# Editing an antibody Fv against a putative pterin-4-alpha-carbinolamine dehydratase

The target is a putative pterin-4-alpha-carbinolamine dehydratase from Alphaproteobacteria: MVEKIPADAWALMSSGLPAWKKLEGSDAIKRVIKFDNFNQAWGFMTRIALEAERINHHPEWLNIYGKVEVTLTTHECDGLSERDIILARFIDATVHEMTTNQEKEHA

The starting Fv, numbered sequentially along each chain: VH: QVQLVQSGAEVKKPGSSVKVSCKASGYTSIVNITSWVRQAPGQGLEWIGGIDEDEDEINYNAKFQGRVTITVDKSTTTAYMELSSLRSEDTAVYFCARLVIDEDGDIDWVWGQGTTVTVSS VL: DIQMTQSPSSLSASVGDRVTITCKASQSISILLAWYQQKPGKAPKFLIYAADSLASGVPDRFSGSGSGTDFTLTISSLQPEDFATYFCQQLKTNQTTFGQGTKLEIK

This is the structural model for those sequences.
Amino acid sequence: MVEKIPADAWALMSSGLPAWKKLEGSDAIKRVIKFDNFNQAWGFMTRIALEAERINHHPEWLNIYGKVEVTLTTHECDGLSERDIILARFIDATVHEMTTNQEKEHA
Amino acid sequence: QVQLVQSGAEVKKPGSSVKVSCKASGYTSIVNITSWVRQAPGQGLEWIGGIDEDEDEINYNAKFQGRVTITVDKSTTTAYMELSSLRSEDTAVYFCARLVIDEDGDIDWVWGQGTTVTVSS
Amino acid sequence: DIQMTQSPSSLSASVGDRVTITCKASQSISILLAWYQQKPGKAPKFLIYAADSLASGVPDRFSGSGSGTDFTLTISSLQPEDFATYFCQQLKTNQTTFGQGTKLEIK
């Protein structure tokens, strides 16, 4: 059963998610990621989609060229759950990996 | 640096009440969550309750429901825990803990020094 | 309530040893687990959140792992200051609970 995460647990878990912003007026978090081009944005979204399907937890997202806006929430509990944290951490790791690889290719 | 300073030790009789204070000073956090934990002599940690000021949410351990009240005075950055109808088994060290954000933006639980409450006849 | 059971209850080790302490939850808590260190007469010190993430200022020799019901705290090379009692805490529910503690003593 998926339940809304307690406030103190959320405060602790969100300390590891500084790139994510809690939305006013909704119980959700959002991150905006900008890539150099569409191929990178699409590659990112494909990796996230596969993981989202594996854990059965999917983002709300928008893509315009190299820009990807990701919103995470858990509709089952009308708020934020540990599933949002887990997926957010995976997204952050994927962004870090892709940014590090870009630095190596341009060096 | 953030410090949590608790009120001094208290000796109480069964059936009375105790109110422990916990004042935050120094580098002030932006996270308004306070937790209360106690530790009886030679025992482990027992959660009492907590308050999230931003969400106006207070949660108590069901064991203490009806005997404990947690409040905050925002003007003095002081949290309070009041335990009523004291029993000898309430003899413990009472700790407050508060979430803080350091200069690097990292979050941490900072703990007060503890307040010894002794309940004896 | 979710019961948290730590193993072992006590442990003797030498400086430089690798130490592993376990914590088992009576039901799944996902990654919503914290670890604390406590020295005699002192307040607990926050070590790990989200099962595997180090709190501010915690040395790299500490690490955490696990999800679901089985969690471990590892100290890779024990230092004199690491002799203490260690507690886990579940943060899955509003009725948060601690493990009974594991006392780590010098051999």

All structures and binding outcomes here come from computation, and none has been measured.

## Heavy-chain I33F

Against the starting design, the I33F variant is predicted to bind tighter. Heavy-chain Ile33, in CDR-H1, rests against target Ala7 and Asp8, and phenylalanine keeps those partners. Its broader ring may cover this stretch of helix better, although heavy-chain Asp52 loses target Ala7 and light-chain Ile31 loses target Ile86. This variant becomes the parent, the design on which further edits are made.

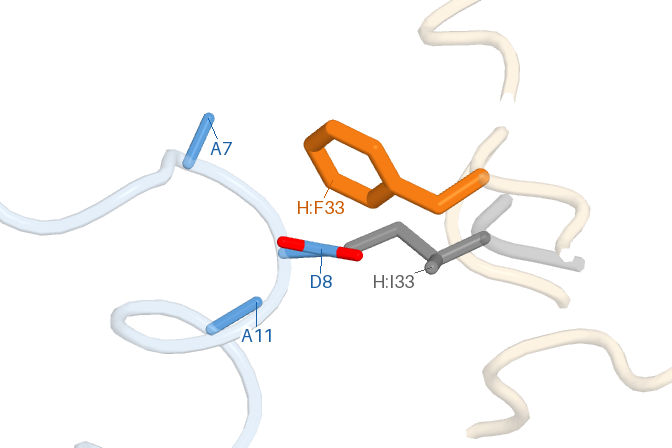
Heavy-chain I33F, with the old side chain gray, the new one orange, and target Ala7, Asp8 and Ala11 blue. Only one of the repeated predictions is pictured each time, with dashes for its possible hydrogen bonds; some don't hold up in repeat predictions, and the text doesn't count them.

## Heavy-chain D106S + light-chain S30Y

For D106S + S30Y, the prediction is better binding. In CDR-L1, light-chain Ser30 meets only target Glu82, whereas tyrosine extends along the helix to Ile85 and Ile86. Heavy-chain residue 106, in CDR-H3, gives up a faint contact with target Ser15. Elsewhere in the light chain, Ile31 gains target Met13, Leu32 loses target Glu82, and Asp52 loses its salt bridge to target Arg89.

An aromatic ring covering hydrophobic isoleucines is a plausible source of the gain, but the edits are not tested separately. Both are carried forward.

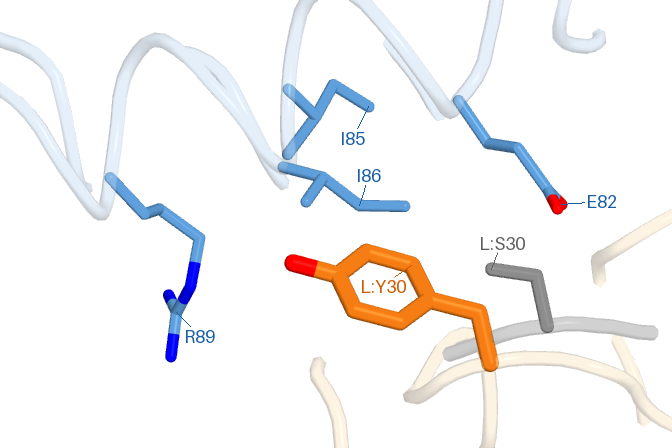
Light-chain S30Y beside target Glu82, Ile85, Ile86 and Arg89.

## Heavy-chain I107M + light-chain L91I

Modelled against the target, I107M + L91I shows about the same affinity as the parent. Methionine at heavy-chain 107, in CDR-H3, lies against target Leu12 and Ser15, as isoleucine does. In CDR-L3, light-chain Leu91 grazes target Pro6, Ala9 and Leu12, while isoleucine settles on Ala9. Light-chain Tyr49 gains a hydrogen bond to target Ser15, and heavy-chain Ile101 loses target Ala11. These hydrophobic swaps seem to trade comparable contacts, and neither is kept.

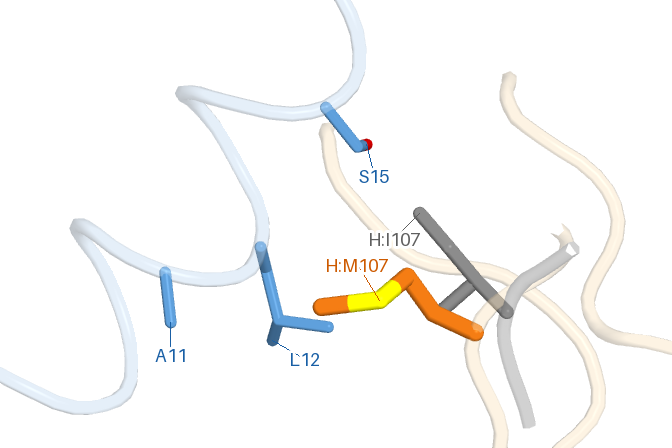
Heavy-chain I107M beside target Ala11, Leu12 and Ser15.

## Light-chain Y30H

With Y30H, predicted affinity worsens sharply. Light-chain His30 touches and hydrogen-bonds to target Glu82 but lacks tyrosine's reach to Ile85 and Ile86. Heavy-chain Ile101 also loses target Ala11, and light-chain Ile31 loses target Met13, while the salt bridge from light-chain Asp52 to target Arg89 returns.

This single edit suggests that covering the hydrophobic patch is worth more here than the added polar interactions. The parent keeps its tyrosine.

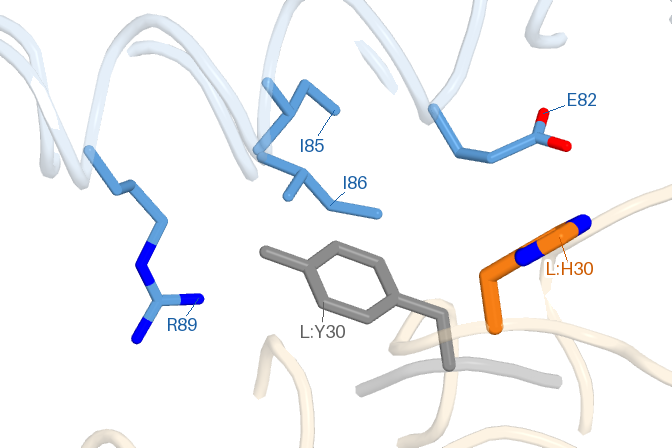
Light-chain Y30H beside target Glu82, Ile85, Ile86 and Arg89.

## Heavy-chain L99V + light-chain L91G + light-chain T93V

Given L99V + L91G + T93V, the binder is expected to bind far worse. In the parent, heavy-chain Leu99 of CDR-H3 sits against target Leu12, while light-chain Leu91 and Thr93 of CDR-L3 only brush the area around target Pro6. The variant cannot be placed reliably, so its contacts are unknown. Valine may be too short to reach, and glycine may loosen its loop. All three edits are dropped.

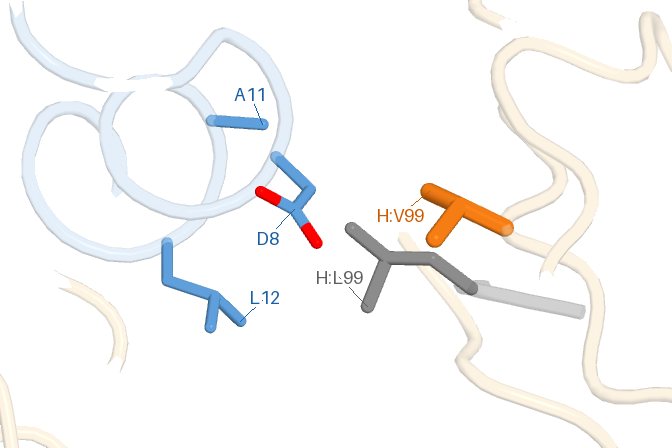
Heavy-chain L99V, laid onto the parent's pose, with target Asp8, Ala11 and Leu12.

## Heavy-chain V31W + heavy-chain I107D + light-chain K92R

Compared with the parent, V31W + I107D + K92R is predicted to bind more weakly. Tryptophan at heavy-chain 31, in CDR-H1, firms up valine's marginal contact with target Ala11. Arginine at light-chain 92, in CDR-L3, retains lysine's salt bridge to target Glu82, and also lies against target Glu3 and hydrogen-bonds to its backbone. Aspartate at heavy-chain 107 replaces isoleucine's packing against target Leu12 and Ser15 with a hydrogen bond to Ser15.

The cost of placing a charge near that leucine may outweigh the new contacts, though no edit is isolated. The parent stands.

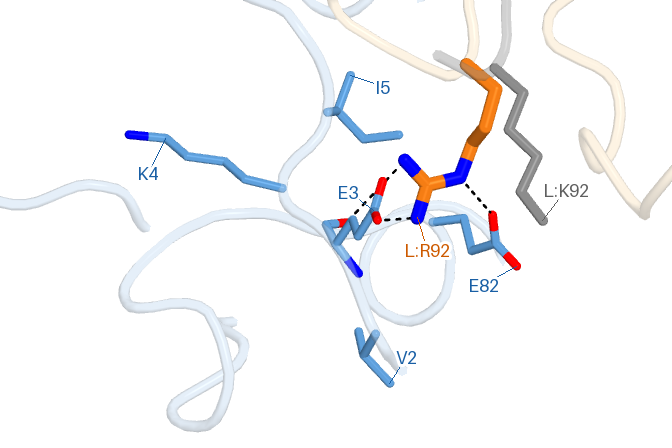
Light-chain K92R beside target Val2, Glu3, Lys4, Ile5 and Glu82.

## Heavy-chain V31W + light-chain L32D + light-chain Y49I

The computed verdict on V31W + L32D + Y49I is far worse binding. In the parent, light-chain Leu32 of CDR-L1 covers target Ile5 and Met13, light-chain Tyr49 of the framework meets target Leu12, and heavy-chain Val31 skims target Ala11. No dependable complex emerges for the variant. Burying aspartate among nonpolar residues is probably costly, and losing the tyrosine ring may add to that. Nothing is carried forward.

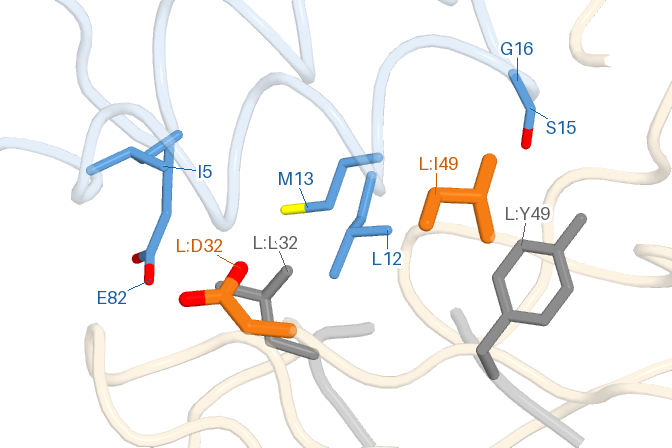
Light-chain L32D + Y49I with target Ile5, Leu12, Met13, Ser15 and Glu82.

## Heavy-chain F33V + heavy-chain I107A + light-chain K92Y

Variant F33V + I107A + K92Y shows a large loss in modelled affinity. Its position on the target is uncertain, so we reason from the parent. Heavy-chain Phe33 there covers target Ala7, Asp8 and Ala11, and heavy-chain Ile107 covers target Leu12 and Ser15. Both side chains shrink, and light-chain 92 loses the charge that pairs with target Glu82. Any of these could contribute, and none is kept.

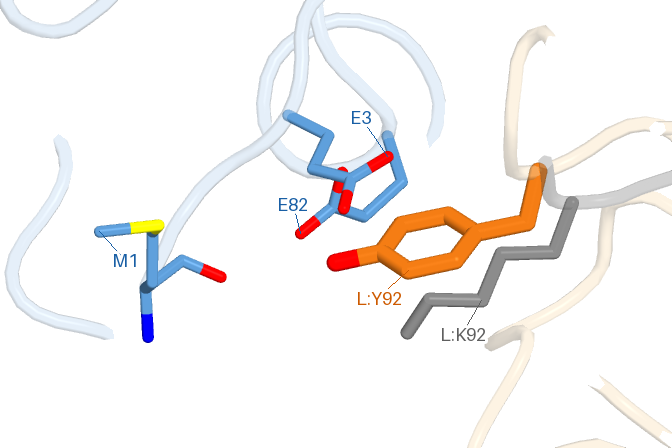
Light-chain K92Y beside target Met1, Glu3 and Glu82.

## Heavy-chain E57F + light-chain Y49W + light-chain T93V

After E57F + Y49W + T93V, predicted affinity falls steeply. In the parent, heavy-chain Glu57 of CDR-H2 has only a glancing contact with target Ala7, as light-chain Thr93 has with target Pro6. Light-chain Tyr49 sits directly against target Leu12, where tryptophan may fit poorly. Without a trustworthy structure for the variant, that remains a guess. The parent is unchanged.

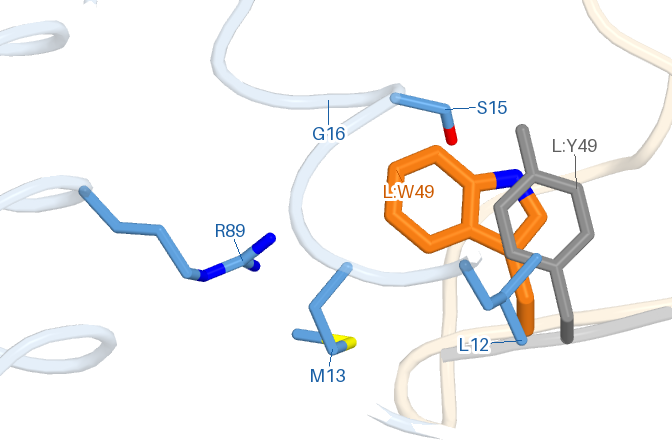
Light-chain Y49W beside target Leu12, Met13, Ser15, Gly16 and Arg89.

## Heavy-chain I107L + light-chain L32F + light-chain K92N

If the binder receives I107L + L32F + K92N, it is expected to bind much worse. No reliable binding arrangement is found. Heavy-chain 107, which faces target Leu12 and Ser15 in the parent, and light-chain 32, which faces target Ile5 and Met13, change shape but stay hydrophobic. Asparagine at light-chain 92 cannot form the salt bridge to target Glu82, a plausible but unproven cause. The edits are discarded.

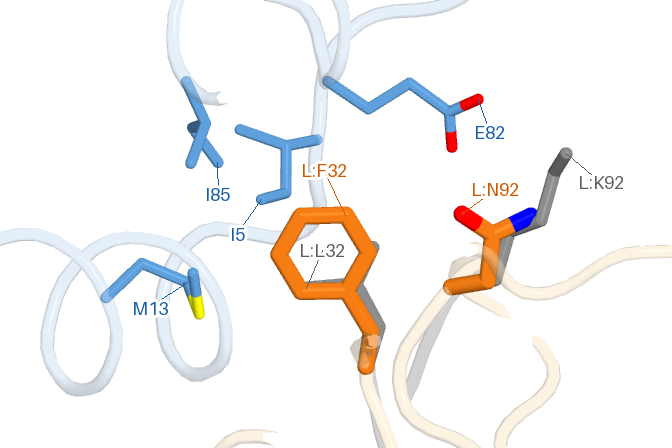
Light-chain L32F + K92N, laid onto the parent's pose, with target Ile5, Met13, Glu82 and Ile85.

## Heavy-chain E57W + light-chain A50V + light-chain L91F

Relative to the parent, E57W + A50V + L91F is predicted to bind far more weakly. Light-chain Ala50, in CDR-L2, already meets target Met13 with just a methyl group, while heavy-chain Glu57 and light-chain Leu91 scarcely reach the target. Every edit adds bulk, so crowding is possible, but the modelled complex is too uncertain to show it. The parent stays.

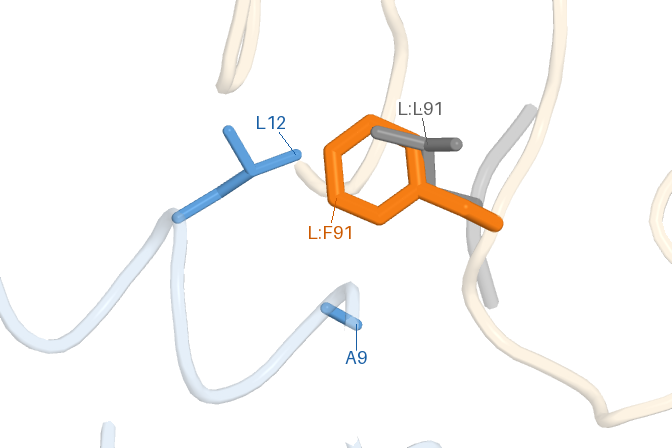
Light-chain L91F beside target Ala9 and Leu12.

## Heavy-chain S106Y + light-chain L32F + light-chain K92R

For S106Y + L32F + K92R, the computed call is better binding. Light-chain Phe32 keeps leucine's contacts with target Ile5 and Met13 and adds Ala9 and Ile85, spanning both helices. Light-chain Arg92 preserves the salt bridge to target Glu82, rests against Glu3, and hydrogen-bonds to the backbone of Glu3 and Lys4. Heavy-chain 106 makes no lasting target contact as serine or tyrosine.

The ring plausibly fills a hydrophobic hollow, while arginine's branched tip offers more hydrogen-bond donors than lysine. Each light-chain edit has appeared in a losing variant, so a poor combination need not condemn all its members. None earns sole credit here, and all three enter the parent.

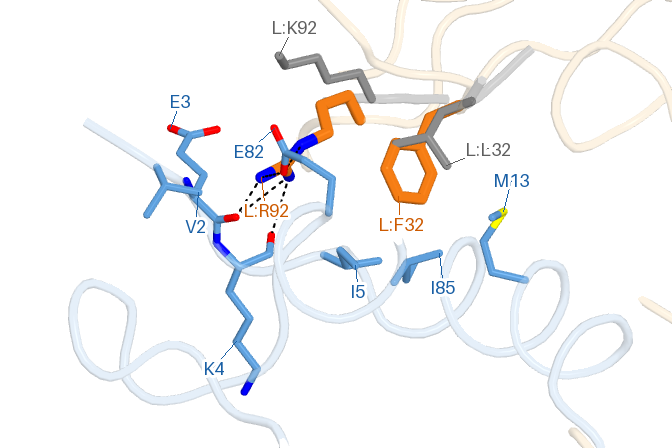
Light-chain L32F + K92R with target Glu3, Lys4, Ile5, Met13, Glu82 and Ile85.

## Heavy-chain E57K + light-chain N94S

Variant E57K + N94S shows essentially no change in computed affinity. Heavy-chain 57 has no stable target partner with either charge. In CDR-L3, light-chain Asn94 lies against target Pro6, whereas the serine version makes a backbone hydrogen bond to target Glu3. The exchange appears roughly even, and neither edit is kept.

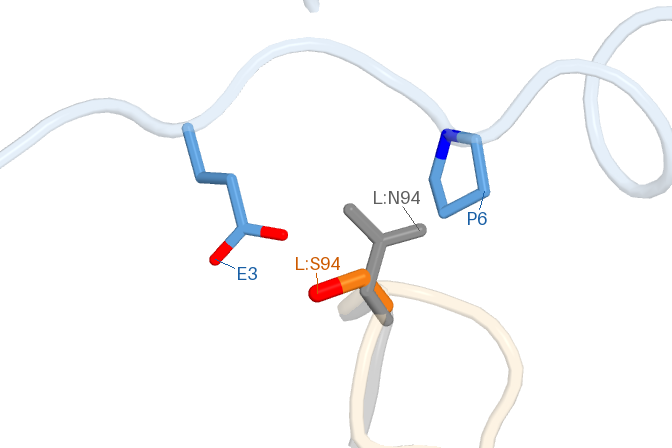
Light-chain N94S beside target Glu3 and Pro6.

## Light-chain F32Y + Y49N + A50S

With F32Y + Y49N + A50S, predicted affinity drops greatly. In the parent, these light-chain positions meet a nonpolar target surface made of Ile5, Ala9, Leu12, Met13 and Ile85. Each edit increases polarity, and polar groups are costly to bury without partners. This may explain the loss, although the variant has no credible placement to inspect. The parent is retained.

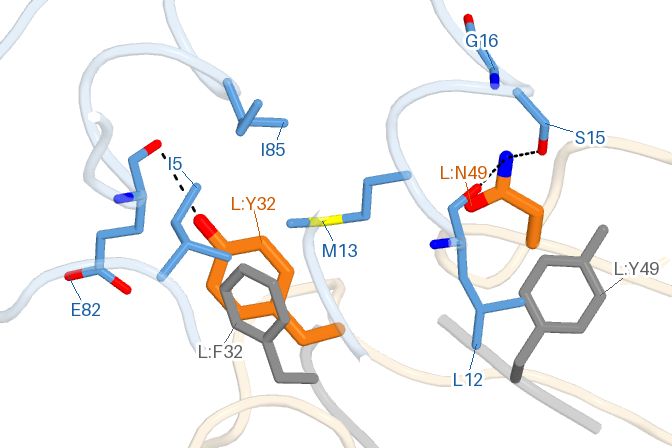
Light-chain F32Y + Y49N with target Ile5, Leu12, Met13, Ser15, Glu82 and Ile85.

## Heavy-chain I107K

Given I107K alone, the binder is expected to bind far worse. Heavy-chain Ile107 now only grazes target Leu12 and Ser15, and lysine instead hydrogen-bonds to target Ser14. Heavy-chain Trp109 gains target Leu12, while heavy-chain Ile101 loses target Ala11. These shifts do not readily explain so large a loss. Together with the aspartate variant, the result suggests that this position tolerates either charge poorly. The edit is dropped.

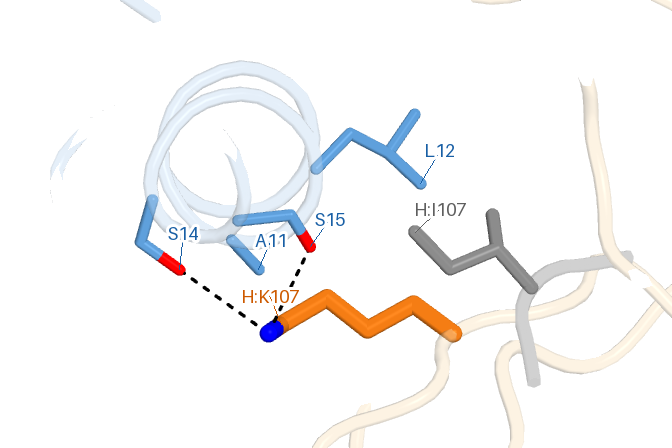
Heavy-chain I107K beside target Ala11, Leu12, Ser14 and Ser15.

## Heavy-chain I33F + D106Y with light-chain S30Y + L32F + K92R

The best design overall carries these five edits. It is predicted to bind far better than the start, and its interface is modelled with confidence.

Its sequence: VH: QVQLVQSGAEVKKPGSSVKVSCKASGYTSIVNFTSWVRQAPGQGLEWIGGIDEDEDEINYNAKFQGRVTITVDKSTTTAYMELSSLRSEDTAVYFCARLVIDEDGYIDWVWGQGTTVTVSS VL: DIQMTQSPSSLSASVGDRVTITCKASQSIYIFLAWYQQKPGKAPKFLIYAADSLASGVPDRFSGSGSGTDFTLTISSLQPEDFATYFCQQLRTNQTTFGQGTKLEIK

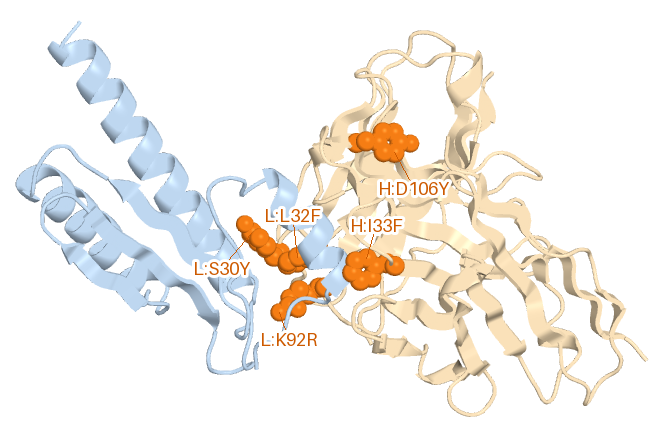
The whole final complex, with the target pale blue, the binder pale orange, and side chains that differ from the start as orange spheres.

## What this target wants from a binder

The predictions favor aromatic cover of the target's helices. Heavy-chain Phe33 lies on target Ala7 and Asp8. Light-chain Tyr30 covers target Glu82, Ile85 and Ile86, and in the final design hydrogen-bonds to Arg89. Light-chain Phe32 spans target Ile5, Ala9, Met13 and Ile85. Beside these rings, the predictions favor a long, positive side chain at light-chain 92, where arginine reaches both target Glu82 and the target's N-terminal backbone.

They also favor keeping the supporting contacts: heavy-chain Leu99 and light-chain Tyr49 on target Leu12, heavy-chain Ile101 on target Ala11, and light-chain Ile31 and Ala50 on target Met13. Heavy-chain 107 appears best left hydrophobic, as isoleucine or methionine.

The clearest things to avoid are histidine at light-chain 30 and lysine at heavy-chain 107, each tested alone. Combined edits also argue, less directly, against polar residues at light-chain 32, replacing light-chain Tyr49 or Ala50, and removing the charge at light-chain 92. In these predictions, a new hydrogen bond is a poor trade for lost hydrophobic cover on the helices.